Interviewer: The target is S100 calcium binding protein V2 from teleost fish: MAQFSELEKAINTLVSQFHSASADNGPTLKTEEFKGLLSSELPNLVTGIGSEQGLSEILRKMGVADGEGISFKHFWNLIQSLATTQHSILGGQKGSKCSCILL

The starting binder is an antibody Fv: VH: QVQLVQSGAEVKKPGASVKVSCKASGYNITYSIIQWVRQAPGQGLEWMGEILVIGNYPEYTENFKDRVTMTRDTSTSTVYMELSSLRSEDTAVYYCARDDLLSLKPGGFDVWGQGTLVTVSS VL: DIQMTQSPSSLSASVGDRVTITCGASENIDDFLNWYQQKPGKAPKLLIYGADNLADGVPSRFSGSGSGTDFTLTISSLQPEDFATYYCQNEFGSVSTFGQGTKVEIK

Modelled complex:
């Protein structure tokens, strides 16, 4: 191994998965590329994005403006949201309500 | 202590280029987005762009995309911003700032470099 | 690009005064709004992130509020070290924009 920790490998994976989803190798994803990424890589934590309204709400909460592409910073906002929710669930032993669908 | 230390002041002629360095200490620059902001004398703050360090993915505003290049050297914990085809309007203090990927707290440029004055004069 | 308009452009106040600075966005930016303080010759310092979260090490006399298009920075009791220029910043969308600044001066 190149002396990367497991957490550093996880971050590397997130970055590479995001950019591999870009067909034009640009810095942002189109909406359909983003849906594909979520469906293939986060299907258990992010669901309900099949509806146009549900996807639009997620994108806005990530900080994506209407008609703009999704940057890695936007994707990272989603990852932070998911991680924060998972941390709260595990730390509090609360019900199994998954907030993975929206924020 | 987390710090961003920038290279020293520069004086340039119109048409030249300038390359400003931004060196991180006290943390691993790889796990941040480094922002570049400039401030002309007596003026406000203008965002120029950013670089996602881990993937070497820069993103620039439309105003600068044809003249700016942001690069990294992770072995020295340093990022660079190069602005070409300088003109007098580019006289400003140039700041780098951190957007930390390893923080669970969202938002904001939490660590700033001290700034680099670039003066463009004939 | 989303325009950020601060009001007022400058104000004069005395130590102990309550100071309020507003920032308006040209479109809905939810809570993607930060506040910075800048003293002459120094880099900006993050005060508030995400509209209402106090940054580490920032005194509790600073507070932020608002969402959507209208935001407010409040200093509950102005101190001598608070005389500075304050900037709001939009982080919604692909382009970050700053307000023009509000200079807070000693009366």
């Amino acid at each position: 191994m190149a002396q990367f920790s497991e957490l550093e490998k996880a971050i590397n994976t997130l970055v590479s998965q995001f950019h591999s989803a870009s067909a034009d190798n640009g810095p942002t994803l189109k909406t359909e590329e983003f849906k594909g990424l979520l469906s293939s890589e986060l299907p258990n934590l992010v669901t309900g994005i099949g509806s146009e309204q549900g996807l639009s709400e997620i994108l806005r909460k990530m900080g994506v403006a209407d008609g703009e592409g999704i940057s890695f910073k936007h994707f990272w906002n989603l990852i932070q949201s998911l991680a924060t929710t998972q941390h709260s669930i595990l730390g509090g032993q609360k019900g199994s309500k998954c907030s993975c669908i929206l924020l | 202590q987390v710090q961003l230390v920038q290279s020293g002041a520069e004086v340039k002629k119109p048409g030249a280029s300038v390359k400003v360095s931004c060196k991180a200490s006290g943390y691993n620059i790889t796990y941040s987005i480094i922002q570049w902001v400039r401030q002309a004398p007596g003026q406000g703050l203008e965002w120029m762009g950013e670089i996602l360090v881990i993937g070497n993915y820069p993103e620039y505003t439309e105003n600068f995309k044809d003249r700016v290049t942001m690069t990294r050297d992770t072995s020295t914990s340093t990022v660079y911003m190069e602005l070409s085809s300088l003109r007098s309007e580019d006289t400003a203090v140039y700041y780098c700032a951190r957007d930390d990927l390893l923080s669970l707290k969202p938002g904001g440029f939490d660590v700033w470099g001290q700034g680099t004055l670039v003066t463009v004069s004939s | 690009d989303i325009q950020m308009t601060q009001s007022p452009s400058s104000l004069s106040a005395s130590v102990g005064d309550r100071v309020t600075i507003t920032c308006g966005a040209s479109e809905n930016i939810d809570d993607f709004l930060n506040w910075y303080q800048q003293k002459p010759g120094k880099a900006p310092k993050l005060l508030i992130y995400g509209a209402d979260n106090l940054a580490d090490g920032v005194p509790s006399r600073f507070s932020g509020s608002g969402s959507g298009t209208d935001f407010t920075l409040t200093i509950s009791s102005l101190q001598p070290e608070d005389f500075a220029t304050y900037y709001c910043q939009n982080e919604f969308g692909s382009v970050s924009t700053f307000g023009q600044g509000t200079k807070v001066e000693i009366k």

How does it sit?

Designer: The structures and binding effects here all come from computation rather than experiment. HC and LC mark the binder's heavy and light chains, each numbered sequentially; unlabelled residues are the target's.

The HC loops cover a largely hydrophobic helical surface including I11, V15, F72 and W76. The LC loops lie along R60 to A65 and reach E68. Salt bridges join LC D30 to R60, and both HC D99 and LC E91 to K73.

Interviewer: The first variant has HC replacements L to T at position 52, Y to R at 57, D to E at 99 and F to W at 109. What happens?

Designer: HC L52 touches F72, HC Y57 touches H19, HC D99 pairs with K73, and HC F109 grazes it. Predicted binding is much weaker, with no reliable pose to show which replacement is responsible.

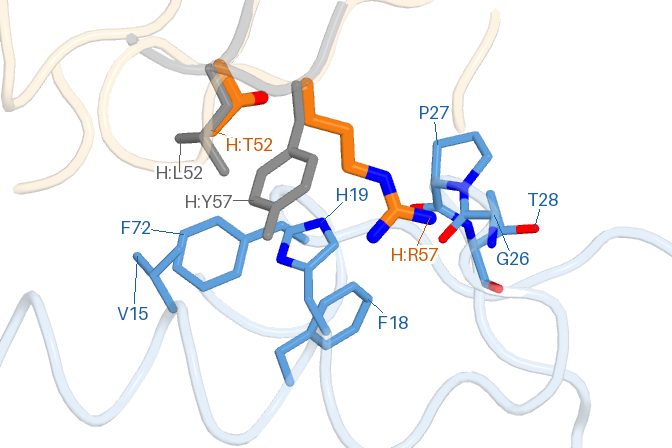
HC Y to R at 57 and L to T at 52, overlaid on the earlier pose near H19 and F72, with old side chains gray, new ones orange and target residues blue. Only one of the repeated predictions is pictured each time, with dashes for its possible hydrogen bonds; the discussion ignores those that don't recur across predictions.

Interviewer: What about HC I to F at position 29, L to E at 52 and G to F at 55, with LC D to E at 30?

Designer: HC I29 has no lasting contact, HC L52 touches F72, HC G55 skims V15, and LC D30 pairs with R60. This variant is predicted to bind better and becomes the current lead.

The pose shifts. HC F55 lies against F18, H19 and F72, HC E52 hydrogen-bonds to the K73 backbone, and LC E30 keeps the salt bridge. K73 trades its earlier partners for HC E50, while HC Y57 moves from H19 to T28. Filling an aromatic patch plausibly helps, though no replacement is isolated.

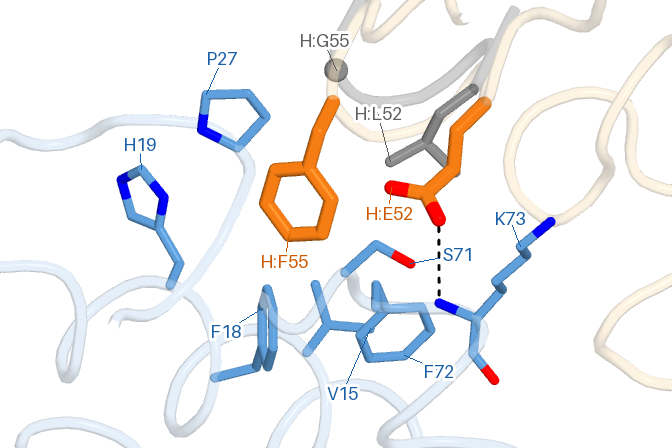
HC G to F at 55 and L to E at 52 near F18, H19, F72 and K73, with the old binder overlaid on the new pose.

Interviewer: And HC E to M at position 52, Y to E at 57 and L to W at 101, with LC S to Y at 94?

Designer: HC E52 bonds to K73, HC Y57 covers P27 and T28, HC L101 nestles among F72, K73 and W76, and LC S94 bonds to E68. The predicted effect is strongly negative. No dependable pose emerges, so crowding by tryptophan is only a guess.

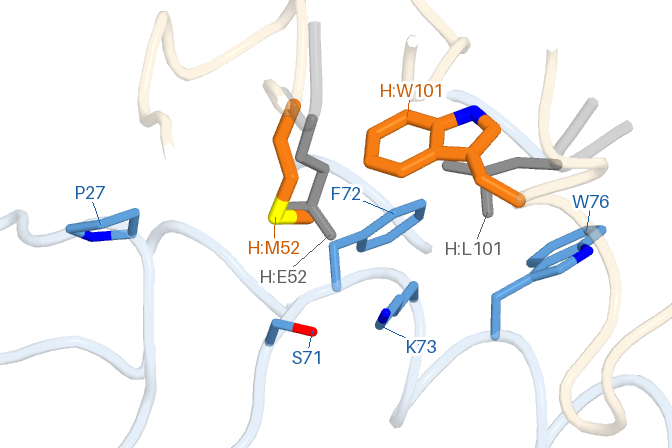
HC L to W at 101 and E to M at 52, overlaid on the earlier pose near F72, K73 and W76.

Interviewer: Suppose the LC takes E to F at position 30 and F to L at 32?

Designer: LC E30 pairs with R60, and LC F32 rests on K61, M62 and G63. This is predicted to weaken binding greatly. The pose is uncertain, but losing the charge, the flat ring or both could matter.

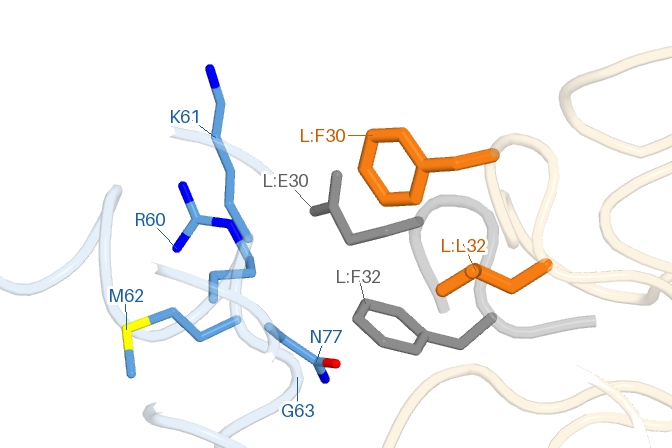
LC E to F at 30 and F to L at 32, beside R60 through G63.

Interviewer: How about LC F to W at position 92 alone?

Designer: LC F92 lies against R60, G63, V64 and A65. Predicted binding is essentially unchanged, so the current lead stays. Tryptophan keeps those contacts and adds a hydrogen bond to the R60 backbone, suggesting room for a larger ring but little reward.

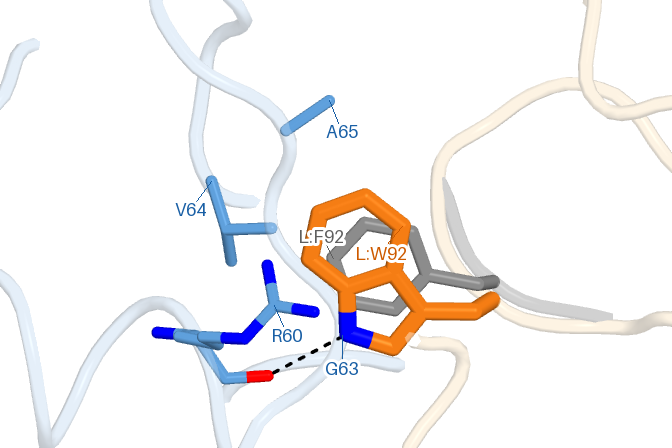
LC F to W at 92, beside R60, G63, V64 and A65.

Interviewer: And LC F to Y at both positions 32 and 92?

Designer: Together those rings cover R60 through A65. The variant is predicted to bind worse. LC Y32 hydrogen-bonds to the backbone from K61 to G63 but loses packing against K61, and LC Y92 bonds to the V64 backbone. The new bonds may not repay the cost of stripping water from the hydroxyls.

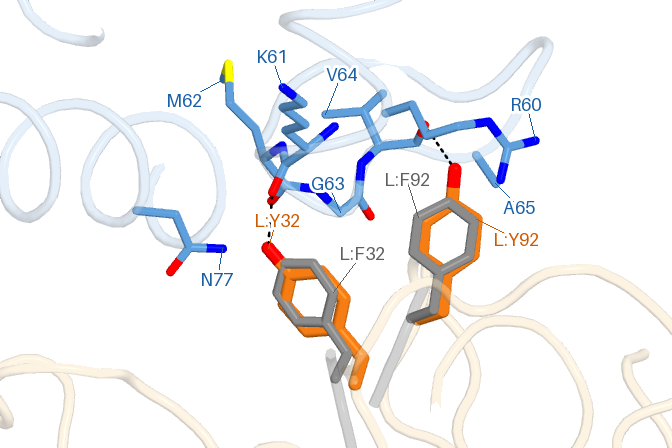
LC F to Y at 32 and 92, along R60 through A65.

Interviewer: What of HC F to Y at position 55 with LC F to Q at 92?

Designer: HC F55 meets F18, H19 and F72, while LC F92 meets R60 and G63 through A65. Predicted binding is far weaker, and the placement is unresolved. Added polarity may suit one or both sites poorly.

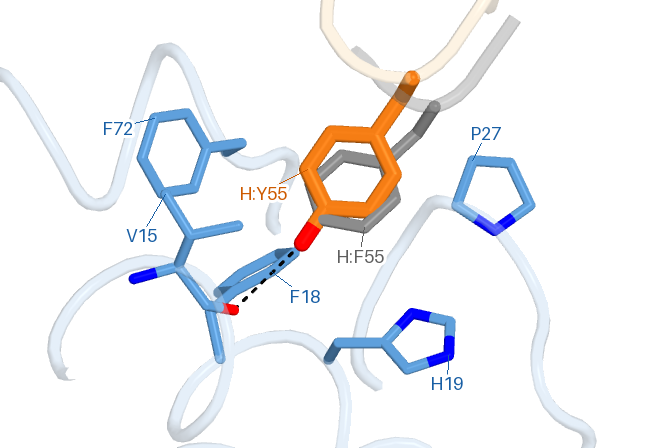
HC F to Y at 55, near F18, H19 and F72.

Interviewer: Take HC Y to H at position 57 and S to Y at 103, with LC N to M at 28 and G to K at 93. What follows?

Designer: HC Y57 covers P27 and T28, and HC S103 brushes Q80. The backbones of LC N28 and LC G93 bond to R60 and G63, respectively. The variant is predicted to bind much worse, without a trustworthy pose. The close backbone approach to G63 might need glycine, but that is speculation.

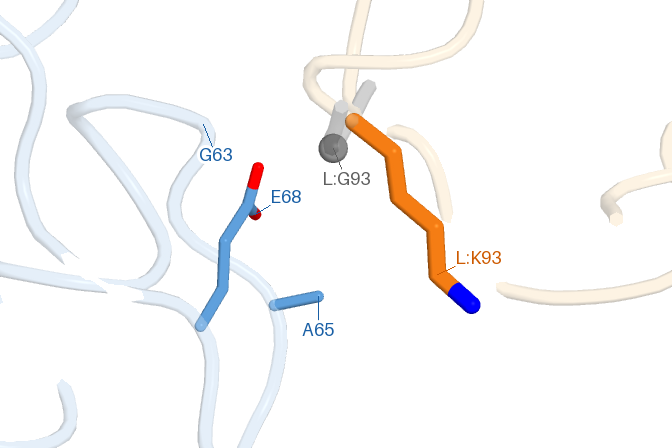
LC G to K at 93, near G63, A65 and E68.

Interviewer: What about HC P to V at position 58 and K to E at 105?

Designer: Neither touches the target consistently. The predicted effect is positive, and both enter the current lead. The new residues make no lasting contact either, and HC Y31 loses I11, so contacts don't explain the gain.

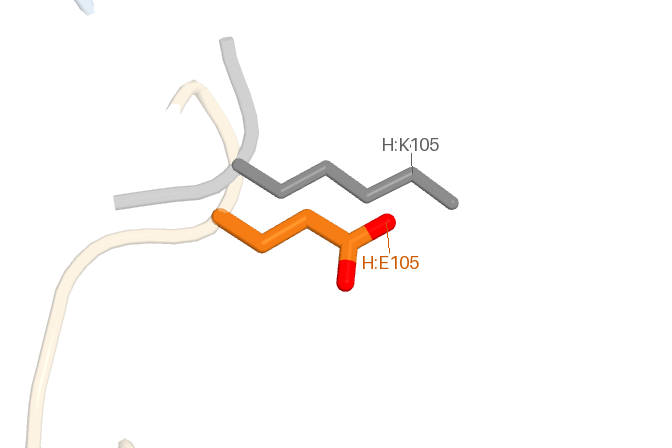
HC K to E at 105, with no target residue near enough to draw.

Interviewer: And HC Y to I at position 57 by itself?

Designer: HC Y57 now touches P27, T28 and S71. The replacement is predicted to weaken binding sharply. Isoleucine keeps only P27, while HC E52 loses its bond to S71, HC I54 loses F72, and HC F55 loses P27. The tyrosine seems to help seat the whole loop.

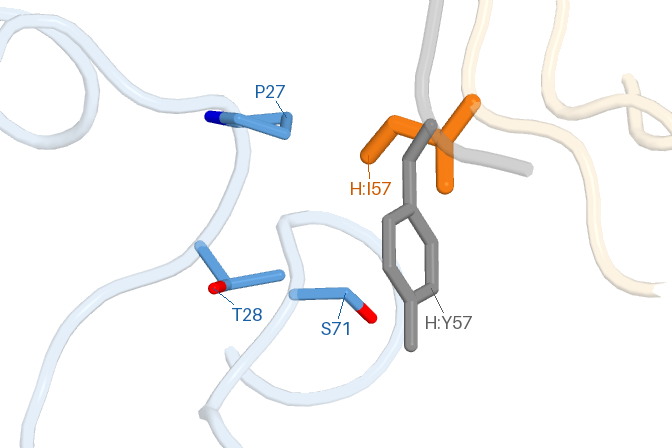
HC Y to I at 57, beside P27, T28 and S71.

Interviewer: In that same loop, how do HC I to V at position 54 and F to I at 55 fare?

Designer: HC I54 touches V15 and F72, and HC F55 spans V15, F18, H19, P27 and F72. Predicted binding is much weaker. HC V54 has no stable contact, HC I55 reaches only H19, and their neighbours let go of S71. The smaller side chains probably leave this patch underfilled.

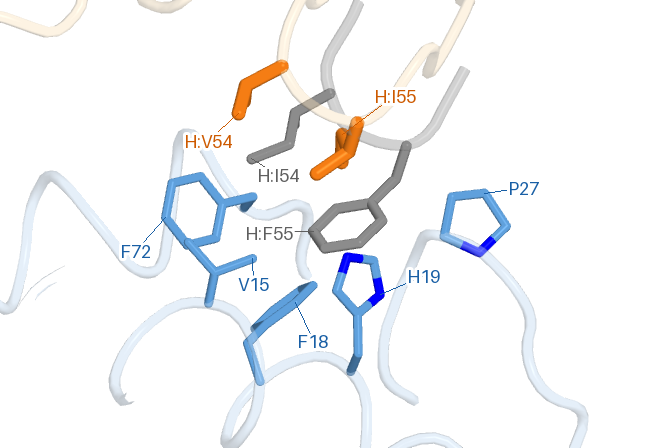
HC I to V at 54 and F to I at 55, near V15, H19 and F72.

Interviewer: What about HC D to T at position 99 and P to A at 106, with LC F to W at 32 and F to Y at 92?

Designer: HC D99 now only grazes K73, HC P106 rests on Q80, and the LC rings cover R60 through A65. The predicted effect is strongly negative. LC W32 trades K61 for N77, LC Y92 swaps packing against V64 for a backbone bond, and HC A106 scarcely reaches Q80. LC N28 also loses its bond to R60, so the larger rings may unsettle the LC fit.

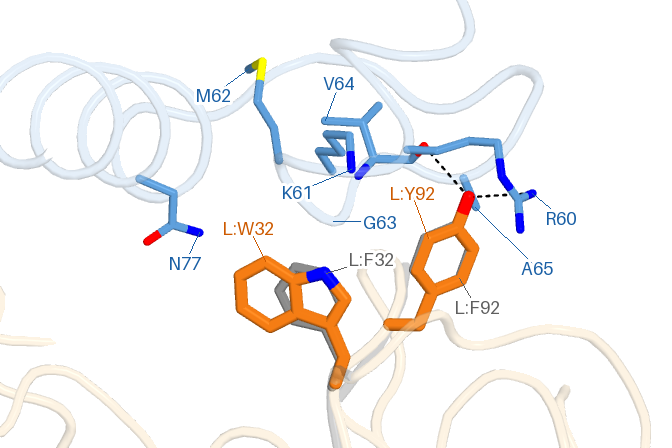
LC F to W at 32 and F to Y at 92, near R60 through A65 and N77.

Interviewer: And HC F to S at position 55 and P to Q at 106, with LC F to W at 32 and F to K at 92?

Designer: HC F55 fills the patch around F18, HC P106 meets Q80, and the LC rings flank G63. This variant is predicted to bind far worse and has no convincing pose. Lost aromatic packing, or lysine's charge near R60, could contribute.

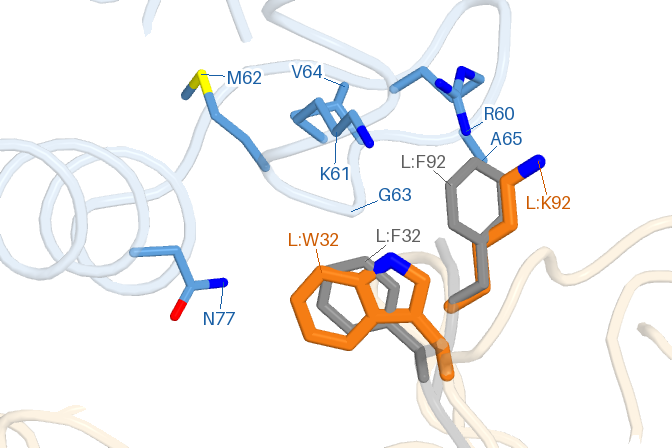
LC F to W at 32 and F to K at 92, near R60 through A65.

Interviewer: Suppose HC E to Y at position 50 comes with LC S to N at 94?

Designer: HC E50 only brushes K73 in the current lead, and LC S94 hydrogen-bonds to E68. Predicted binding is weaker. LC N94 keeps those bonds and adds packing, but HC Y50 finds no steady partner and HC E52 loses S71. Removing an acid near K73 may be the cost.

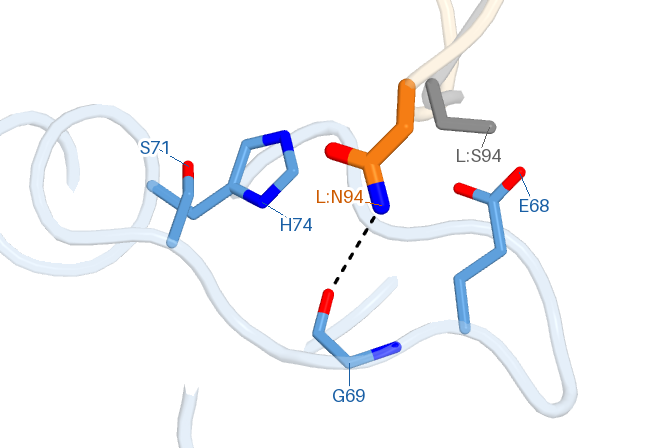
LC S to N at 94, near E68, S71 and H74.

Interviewer: What does HC D to W at position 99 do?

Designer: HC D99 makes only glancing contact with K73. The replacement is predicted to strengthen binding and joins the current lead. Tryptophan itself has no persistent target contact. HC E52 gains a bond to the F72 backbone and packing against K73, while HC P106 leaves Q80. The benefit looks indirect, perhaps through reshaping the loops.

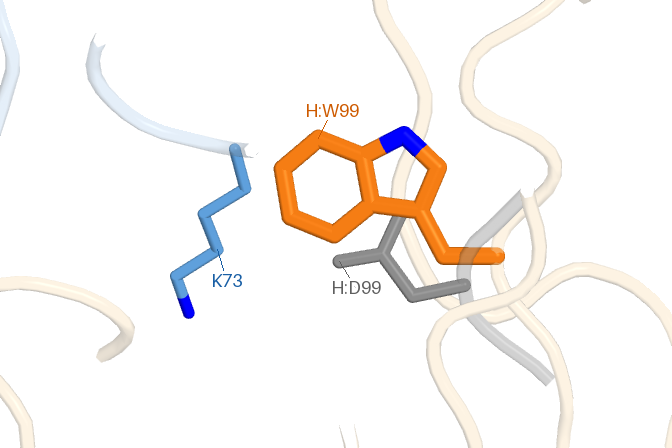
HC D to W at 99, near K73.

Interviewer: How about HC L to E at position 101 with LC S to Y at 94?

Designer: HC L101 sits against F72, K73 and W76, and LC S94 bonds to E68 through both backbone and side chain. The pair is predicted to bind much worse. Both positions keep their backbone bonds, but HC E101 loses packing against K73 and W76, and LC Y94 loses the side-chain bond. A charge probably suits that aromatic surface poorly, though either replacement could be responsible.

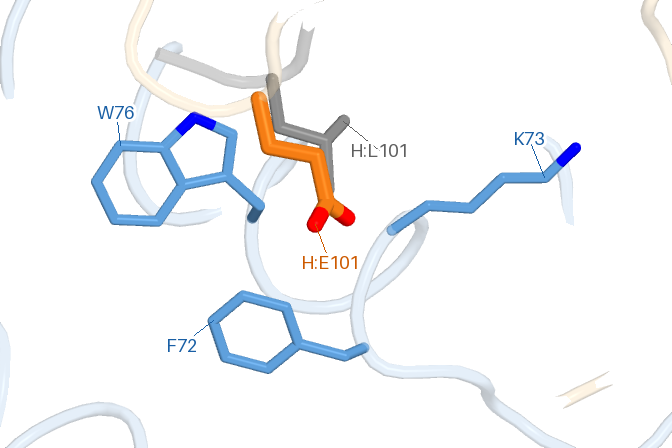
HC L to E at 101, beside F72, K73 and W76.

Interviewer: And HC I to Y at position 33 with I to W at 54?

Designer: HC I33 touches K73, and HC I54 touches V15 and F72. The predicted effect is heavily negative. HC Y33 adds a bond to the K73 backbone, but HC W54 and HC Y31 lose F72, and HC E52 loses its bonds to S71 and F72. Despite new contacts with I11, N12 and Q80, the bulk seems to disturb the central fit.

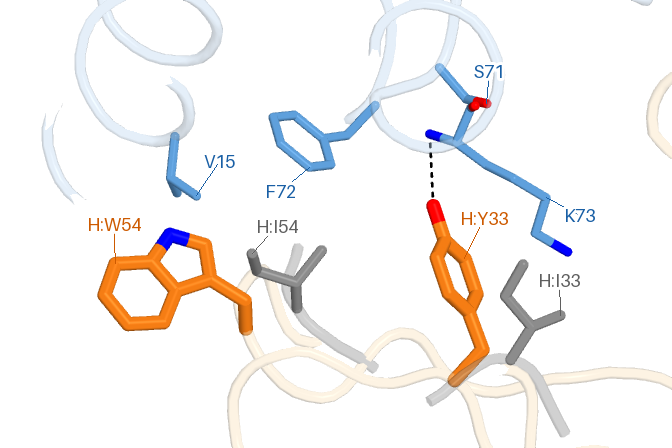
HC I to W at 54 and I to Y at 33, near V15, F72 and K73.

Interviewer: What about HC F to I at position 55 alone?

Designer: HC F55 spans V15, F18, H19, P27 and F72. Predicted binding is weaker. Isoleucine retains only P27 and F72, and HC Y31 loses V15 and F72, which suggests the ring's breadth matters.

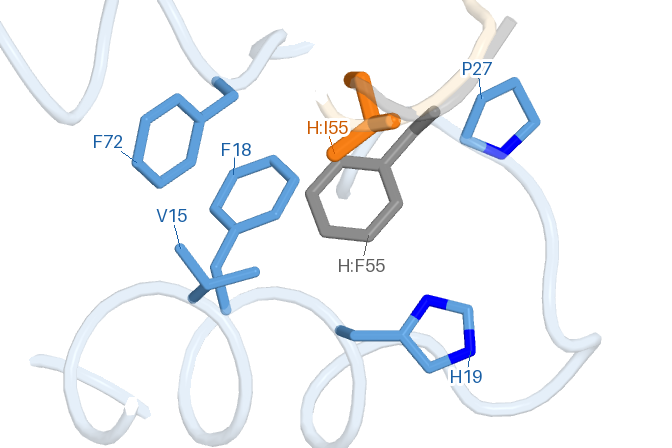
HC F to I at 55, among V15, F18, H19, P27 and F72.

Interviewer: Which design comes out best overall?

Designer: The current lead, which is predicted to bind far better than the start and has a confidently modelled interface. It carries HC F29, HC E52, HC F55, HC V58, HC W99, HC E105 and LC E30: VH: QVQLVQSGAEVKKPGASVKVSCKASGYNFTYSIIQWVRQAPGQGLEWMGEIEVIFNYVEYTENFKDRVTMTRDTSTSTVYMELSSLRSEDTAVYYCARWDLLSLEPGGFDVWGQGTLVTVSS VL: DIQMTQSPSSLSASVGDRVTITCGASENIEDFLNWYQQKPGKAPKLLIYGADNLADGVPSRFSGSGSGTDFTLTISSLQPEDFATYYCQNEFGSVSTFGQGTKVEIK

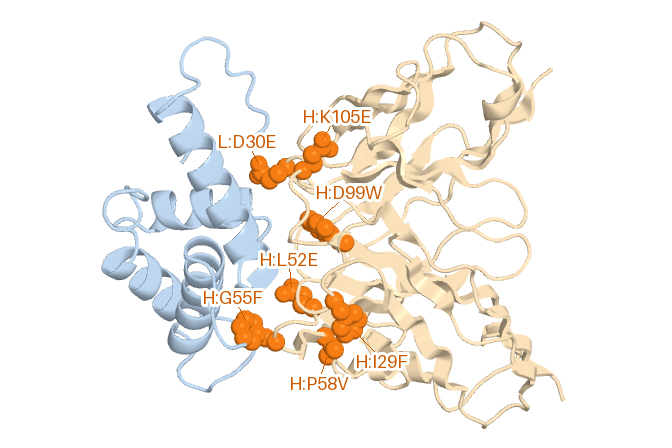
The final complex, with the target pale blue, the binder pale orange and side chains that differ from the start as orange spheres.

Interviewer: So what does this target want from a binder?

Designer: The predictions favor closely fitted hydrophobic cover around V15, F18, F72 and W76: a broad ring at HC 55, supported by HC Y31, and medium aliphatic side chains at HC 54 and HC 101. They favor tyrosine at HC 57 over P27 and T28, acids at HC 50 and HC 52 around K73, and another at LC 30 for R60. Along R60 to E68, they favor phenylalanine at LC 32, phenylalanine or tryptophan at LC 92, and small, hydrogen-bonding residues at LC 93 and LC 94. Positions without direct contact, such as HC 99, can also help.

They argue most clearly against trading the rings at HC 55 or HC 57 for isoleucine. Less certainly, since those replacements come in groups, they discourage adding charge or hydroxyls at packing sites, or gaining a hydrogen bond at the expense of the fit around F72.